Interviewer: What surface of the target does the binder cover?

Designer: The target is ThiS, a thiamine biosynthesis protein from Bacteroidota. The binder covers a largely hydrophobic patch of strands and their flanking loops. All structures and outcomes here are computed predictions, not measurements.

Interviewer: The target sequence is: MDITVNSKKRSFENAKTVKEILNELNIKSENGIAVAVNKSVITKSDWDDFELKENDSMLLIQATQGG

The starting design, an 84-residue minibinder, is: NNEESKLRVVKAEYDEENYILYVEASDGRKMRFELEKEDEYLTYSIRVGGEVQKGPRILEEDLKSEDGRAEAAVKLLLFLMIYQ

Computed backbone of the complex, before any changes:
Amino acid sequence: MDITVNSKKRSFENAKTVKEILNELNIKSENGIAVAVNKSVITKSDWDDFELKENDSMLLIQATQGG
Amino acid sequence: NNEESKLRVVKAEYDEENYILYVEASDGRKMRFELEKEDEYLTYSIRVGGEVQKGPRILEEDLKSEDGRAEAAVKLLLFLMIYQ
């Protein structure tokens, strides 16, 4: 499955849900992260169930935690 | 319907004279983002625990199109959600 993450094309062979894609991106903490797919905000409670489709666009925003 | 549980941007309008992005979300919420211009970029800031946090940089040129306004609106909405 090919999707766009922050305007860069990425290929995921087995991952389909938001949660699975975040895992593939090696993003282990949900703190300070917000996600949208195709202009829709996907809340954390939906990350396990929301499945992306071929050519979907994902926006991923992370907060800076350092001081 | 299958999108009732998702918050999405329905409409985004840009006031180029005052640097304000007006956003309407799918739940009926209407938001007003007062942006600060720095060169060709616009930024939105919030105060969290007494500290100012700057959101993502938005190219003002991108706000000339409907898609660009929608993308900017999503970025700002996501930024706010990080700090809830």
């Amino acid at each position: 499955m090919d999707i766009t993450v922050n305007s860069k094309k990425r290929s995921f062979e087995n991952a389909k849900t938001v949660k699975e894609i975040l895992n593939e991106l090696n993003i282990k903490s949900e703190n300070g992260i917000a996600v949208a797919v195709n202009k829709s905000v996907i809340t954390k409670s939906d990350w396990d169930d929301f499945e992306l489709k071929e050519n979907d666009s994902m926006l991923l925003i992370q907060a800076t935690q350092g001081g | 319907n299958n999108e009732e549980s998702k918050l999405r941007v329905v409409k985004a309008e840009y006031d180029e004279e005052n640097y304000i992005l007006y956003v309407e979300a799918s739940d009926g919420r209407k938001m007003r983002f007062e942006l600060e211009k720095e060169d060709e970029y616009l930024t939105y800031s919030i105060r969290v625990g007494g500290e100012v946090q700057k959101g993502p940089r938005i190219l003002e040129e991108d706000l000339k199109s409907e898609d660009g306004r929608a993308e900017a609106a999503v970025k700002l909405l996501l930024f706010l959600m990080i700090y809830q």

How do they meet?

Designer: The binder's second helix lays Val74, Leu78, Met81 and Ile82 across the patch. Its N-terminal loop forms backbone hydrogen bonds with target Lys39 and Val41. We compare each design with the best so far, the working design.

Interviewer: Is p.Lys75Ile likely to harm binding?

Designer: Yes, it is predicted to be harmful. Binder Lys75, on the second helix, only grazes target Leu59, and with isoleucine there is no reliable pose. This peripheral site may suit a flexible, polar side chain.

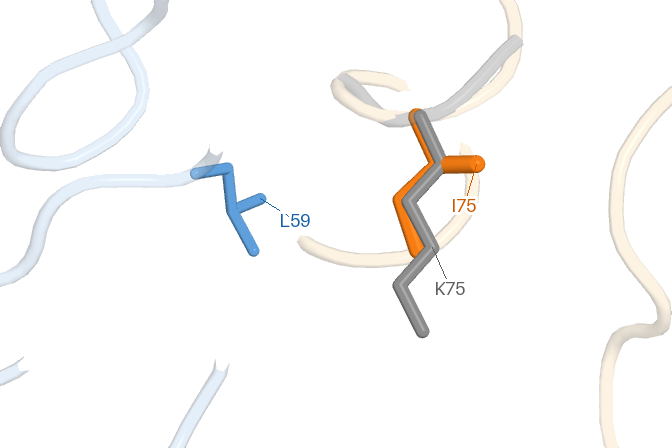
p.Lys75Ile laid onto the earlier pose beside target Leu59, with the old side chain gray, the new one orange and target residues blue. Only one of the repeated predictions is pictured each time, with dashes for its possible hydrogen bonds; only those that persist from model to model count as bonds in the text.

Interviewer: Sort p.Leu7Phe + p.Ala70Gly: stronger binder, weaker binder or no change?

Designer: Weaker, by prediction. Binder Leu7 makes the backbone bond to target Val41, and binder Ala70 rests against target Lys39. The new design has no dependable placement. Glycine may loosen the helix, or phenylalanine crowd the loop; their effects can't be separated.

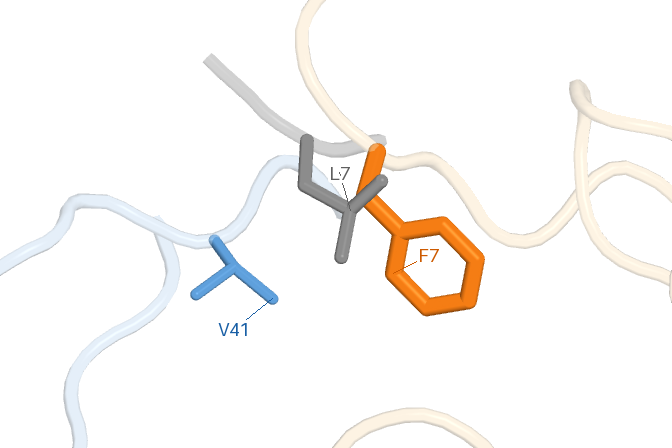
p.Leu7Phe with target Val41.

Interviewer: Does p.Glu71Tyr favour binding or disfavour it?

Designer: The prediction disfavours it. The binder's helical Glu71 brushes target Ser7 and Leu59, and tyrosine leaves the docking uncertain. Perhaps a bulky ring fits this rim poorly.

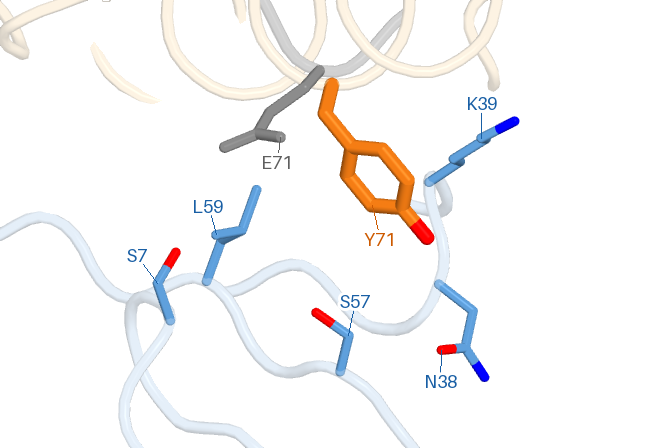
p.Glu71Tyr with target Ser7, Asn38, Lys39, Ser57 and Leu59.

Interviewer: Would p.Leu7Arg + p.Ile82Ala hurt?

Designer: No, the pair is predicted to be neutral. Binder Arg7 keeps the bond to target Val41, which needs only backbone atoms. Binder Ile82 touches target Gly32, Ile61, Gln62 and Ala63, while alanine keeps only Ala63. Binder Tyr83 may compensate, now touching target Ala63 and hydrogen-bonding to the backbone of Thr64. We keep the starting design.

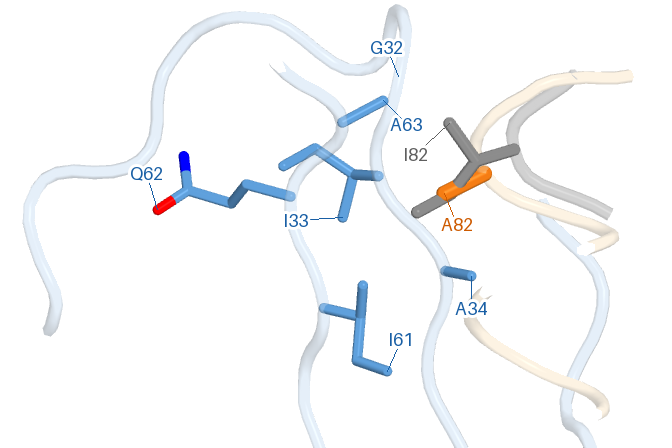
p.Ile82Ala with target Gly32, Ile61, Gln62 and Ala63.

Interviewer: Where does p.Ile82Lys fall: stronger, weaker or unchanged?

Designer: Predicted weaker. The snug fit of binder Ile82 gives way to an unresolved pose. Lysine probably brings a charge where little can satisfy it.

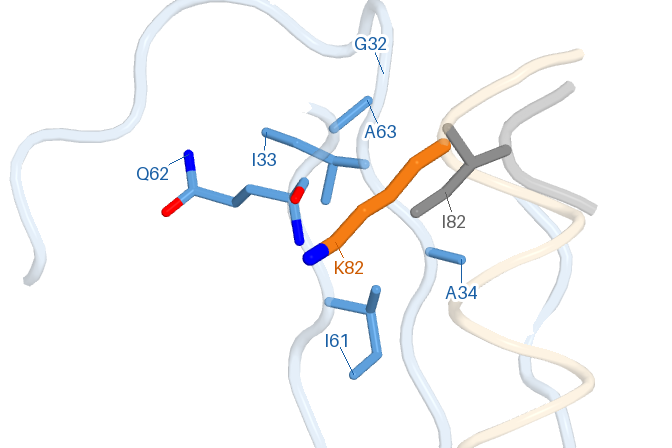
p.Ile82Lys laid onto the earlier pose, near target Gly32, Ile61, Gln62 and Ala63.

Interviewer: Does p.Ser26Asn work for binding or against it?

Designer: For it, the prediction says, so this becomes the working design. Neither residue at this binder loop position steadily touches the target. Elsewhere, binder Lys6 gains a salt bridge with target Asp46, and binder Arg8 meets target Lys39. The effect seems indirect, perhaps through the seating of the N-terminal loop.

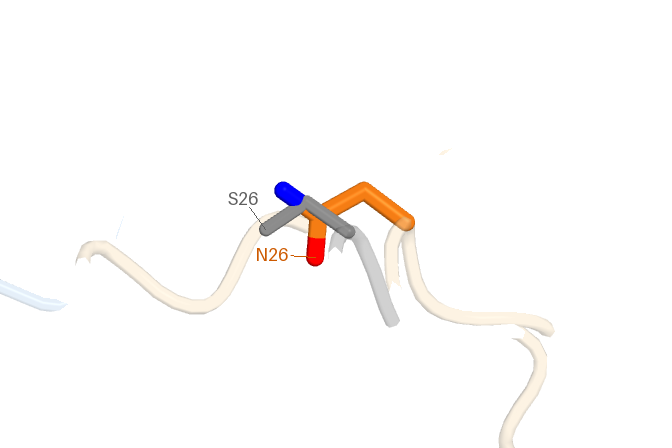
p.Ser26Asn, with no target residue close enough to draw.

Interviewer: Is p.Leu78Ile likely to do harm?

Designer: Yes, predicted binding is far worse. Binder Leu78 sits at the centre, against target Ala34, Val35, Ala36, Val41, Leu59 and Ile61. Isoleucine yields no trustworthy pose. It is equally hydrophobic but branches nearer the backbone, so shape probably matters here.

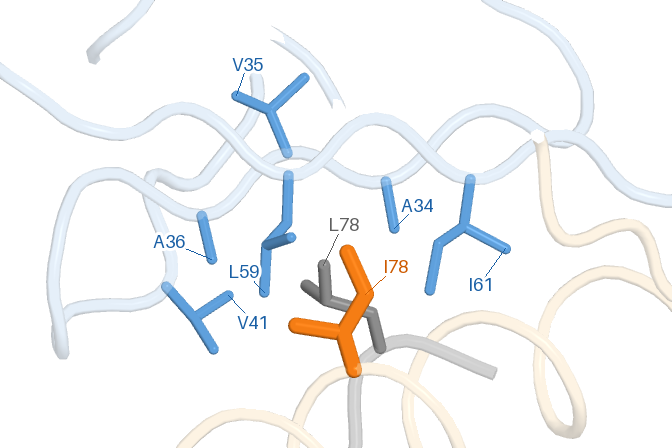
p.Leu78Ile with target Ala34, Val35, Ala36, Val41, Leu59 and Ile61.

Interviewer: Stronger, weaker or unchanged for p.Val74Met?

Designer: Predicted stronger, and we carry it forward. Binder Val74 touches target Lys39 and Leu59; methionine also reaches Ala36 and Val41, plausibly filling space that valine leaves empty. Binder Lys6 gains target Ser40, and binder Ile82 gains target Ile33. The gain comes despite binder Val9 losing its backbone bond to target Lys39, and binder Leu77 leaving target Val41.

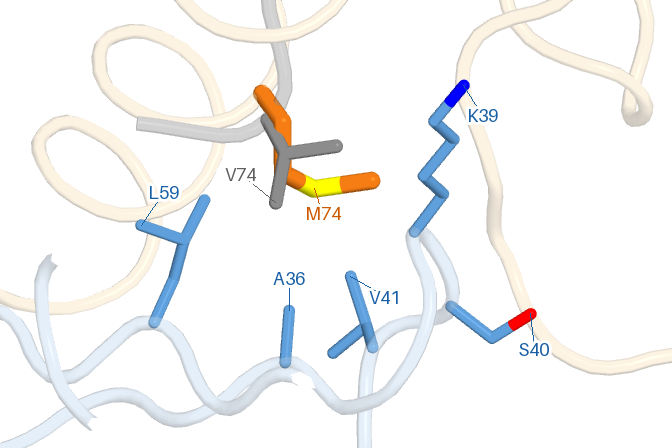
p.Val74Met with target Ala36, Lys39, Ser40, Val41 and Leu59.

Interviewer: Is p.Ala25Leu favourable or unfavourable?

Designer: Favourable in the prediction, so it joins the working design. Position 25, on the binder's second strand, makes no lasting target contact either way, though binder Met74 now touches target Ser40. Leucine might firm up the binder's own core, but the contacts don't establish that.

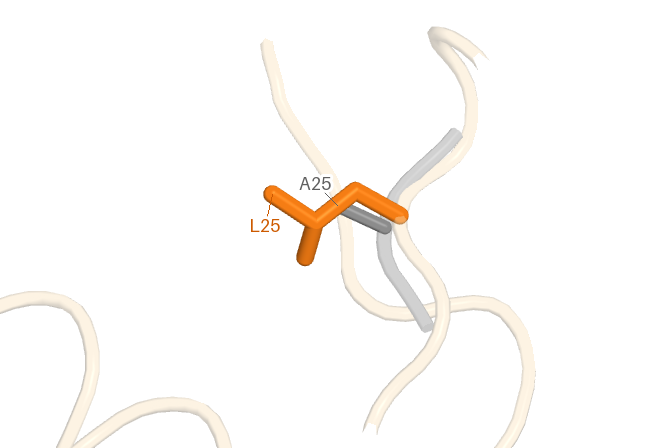
p.Ala25Leu, with no target residue near enough to show.

Interviewer: Should we expect harm from p.Met31His + p.Met81Ile?

Designer: No, a benefit is predicted, and both changes stay. Position 31, on the binder's third strand, remains off the interface. Binder Met81 touches target Val41, and isoleucine adds Ala34, which binder Ile82 now contacts too. The salt bridge from binder Asp67 to target Lys39 goes. Closer hydrophobic packing may help, but neither change alone can take the credit.

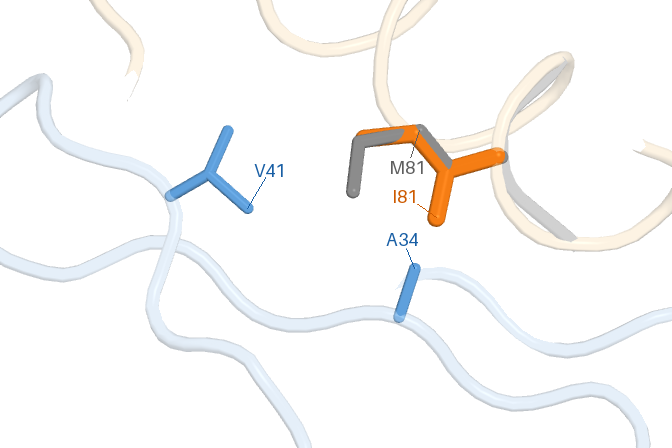
p.Met81Ile with target Ala34 and Val41.

Interviewer: Which bin does p.Leu35Phe belong in?

Designer: No predicted change. Neither side chain in this binder loop holds on to the target, so we keep leucine.

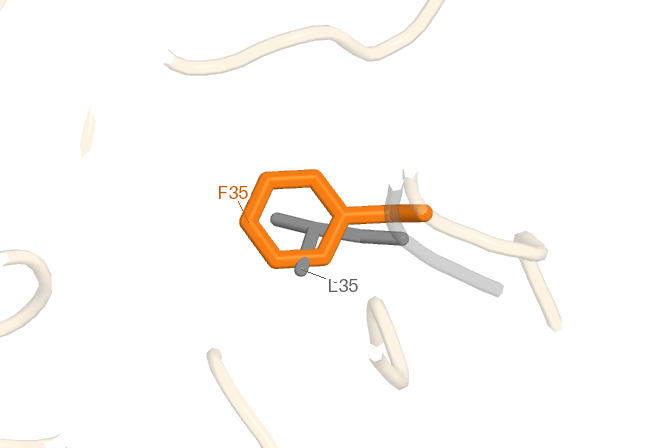
p.Leu35Phe, with no target residue within drawing range.

Interviewer: Does p.Lys54Arg help or hinder?

Designer: Neither, the prediction suggests. It preserves the charge on a binder strand that has no stable target contact at this position, before or after. Lysine stays.

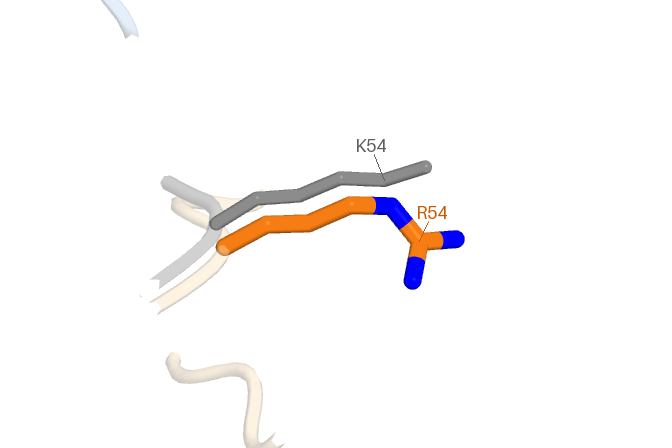
p.Lys54Arg, with no target residue close enough to appear.

Interviewer: Is p.Phe79Trp likely to be harmful?

Designer: Yes, predicted binding is weaker. Phe79, on the binder's second helix, skims target Ile61. Tryptophan presses against it, but binder Met74 loses target Ser40. The new contact may come at the cost of shifting the helix.

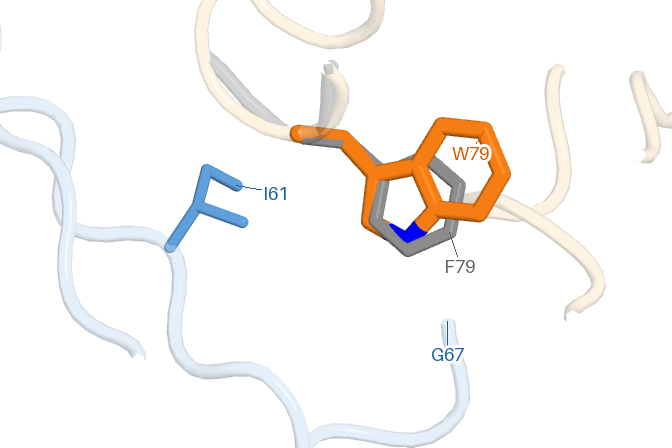
p.Phe79Trp with target Ile61 and Gly67.

Interviewer: How would you sort p.Ile82Phe?

Designer: As a much weaker binder, by prediction. Binder Ile82 now nestles against target Gly32, Ile33, Ala34, Ile61 and Gln62, and phenylalanine leaves no convincing pose. Together with the alanine and lysine designs, this suggests a site with limited room and little tolerance for charge.

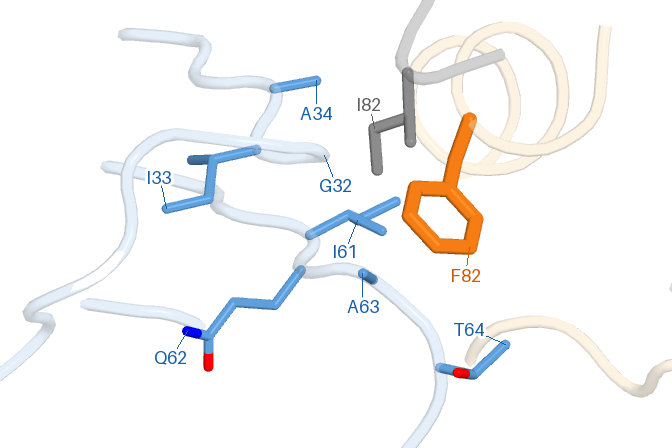
p.Ile82Phe with target Gly32, Ile33, Ala34, Ile61, Gln62 and Ala63.

Interviewer: Does p.Phe79Ile favour binding or disfavour it?

Designer: It is predicted to disfavour it. Isoleucine also sits more firmly on target Ile61 than phenylalanine does, and binder Asp67 regains target Lys39, but binder Ile81 loses target Ala34. Larger and smaller replacements both fare worse, so Phe79 may help position the helix.

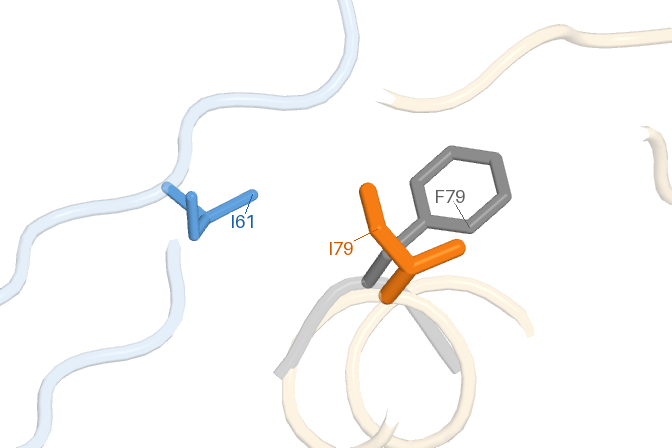
p.Phe79Ile with target Ile61.

Interviewer: Would p.Leu35Phe + p.Glu51Arg be damaging?

Designer: No, the predicted effect is neutral. Neither the binder's loop position 35 nor its strand position 51 engages the target consistently, old or new, which may be why even a charge reversal passes. We adopt neither.

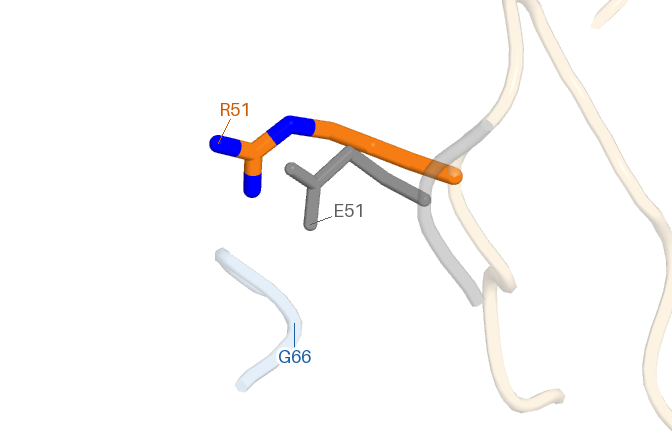
p.Glu51Arg with target Gly66.

Interviewer: Stronger, weaker or no change for p.Ile81Leu?

Designer: No change is predicted. Binder Leu81 keeps target Val41 but loses Ala34, so that contact looks dispensable by itself. Isoleucine stays.

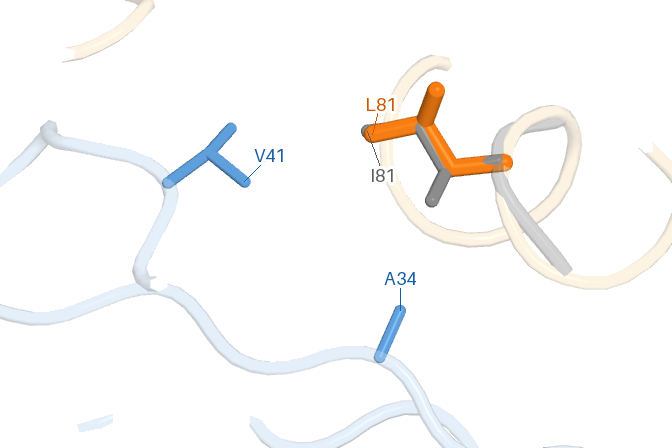
p.Ile81Leu with target Ala34 and Val41.

Interviewer: Which design is best overall?

Designer: The one carrying p.Ala25Leu + p.Ser26Asn + p.Met31His + p.Val74Met + p.Met81Ile. Its predicted binding is far better than the starting design's, with a confidently modelled interface.

Its sequence is: NNEESKLRVVKAEYDEENYILYVELNDGRKHRFELEKEDEYLTYSIRVGGEVQKGPRILEEDLKSEDGRAEAAMKLLLFLIIYQ

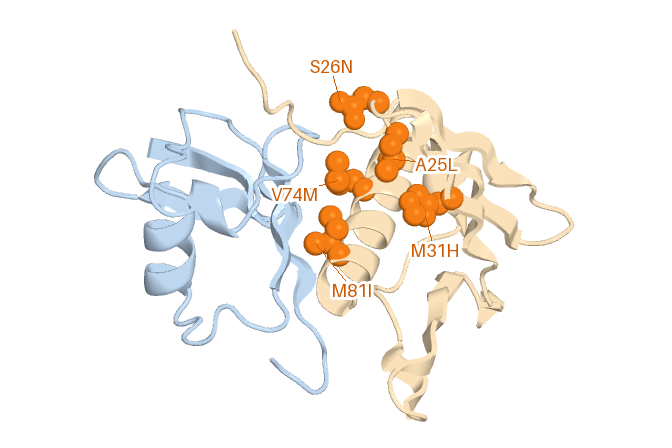
The whole final complex, with the target pale blue, the binder pale orange and side chains that differ from the start as orange spheres.

Interviewer: So what does this target want from a binder?

Designer: The predictions favour a helix with well-fitted hydrophobic side chains over target Ala34, Ala36, Val41, Leu59 and Ile61. On the binder, that means leucine at the central position 78, a long, flexible methionine at 74, isoleucine or leucine at 81, and a compact nonpolar residue such as isoleucine at 82.

Alongside, the favoured design holds target Val41 through the backbone of binder Leu7, while binder Lys6 lies on target Ser40, Ile42 and Phe50 and pairs with Asp46. Binder Leu25 and Asn26 are favoured too, apparently acting indirectly.

The predictions argue against isoleucine at binder position 78, lysine or phenylalanine at 82, and replacing the rim residues Glu71, Lys75 and Phe79 with the hydrophobic or aromatic alternatives tried. On this surface, fit appears to count for more than added hydrophobicity.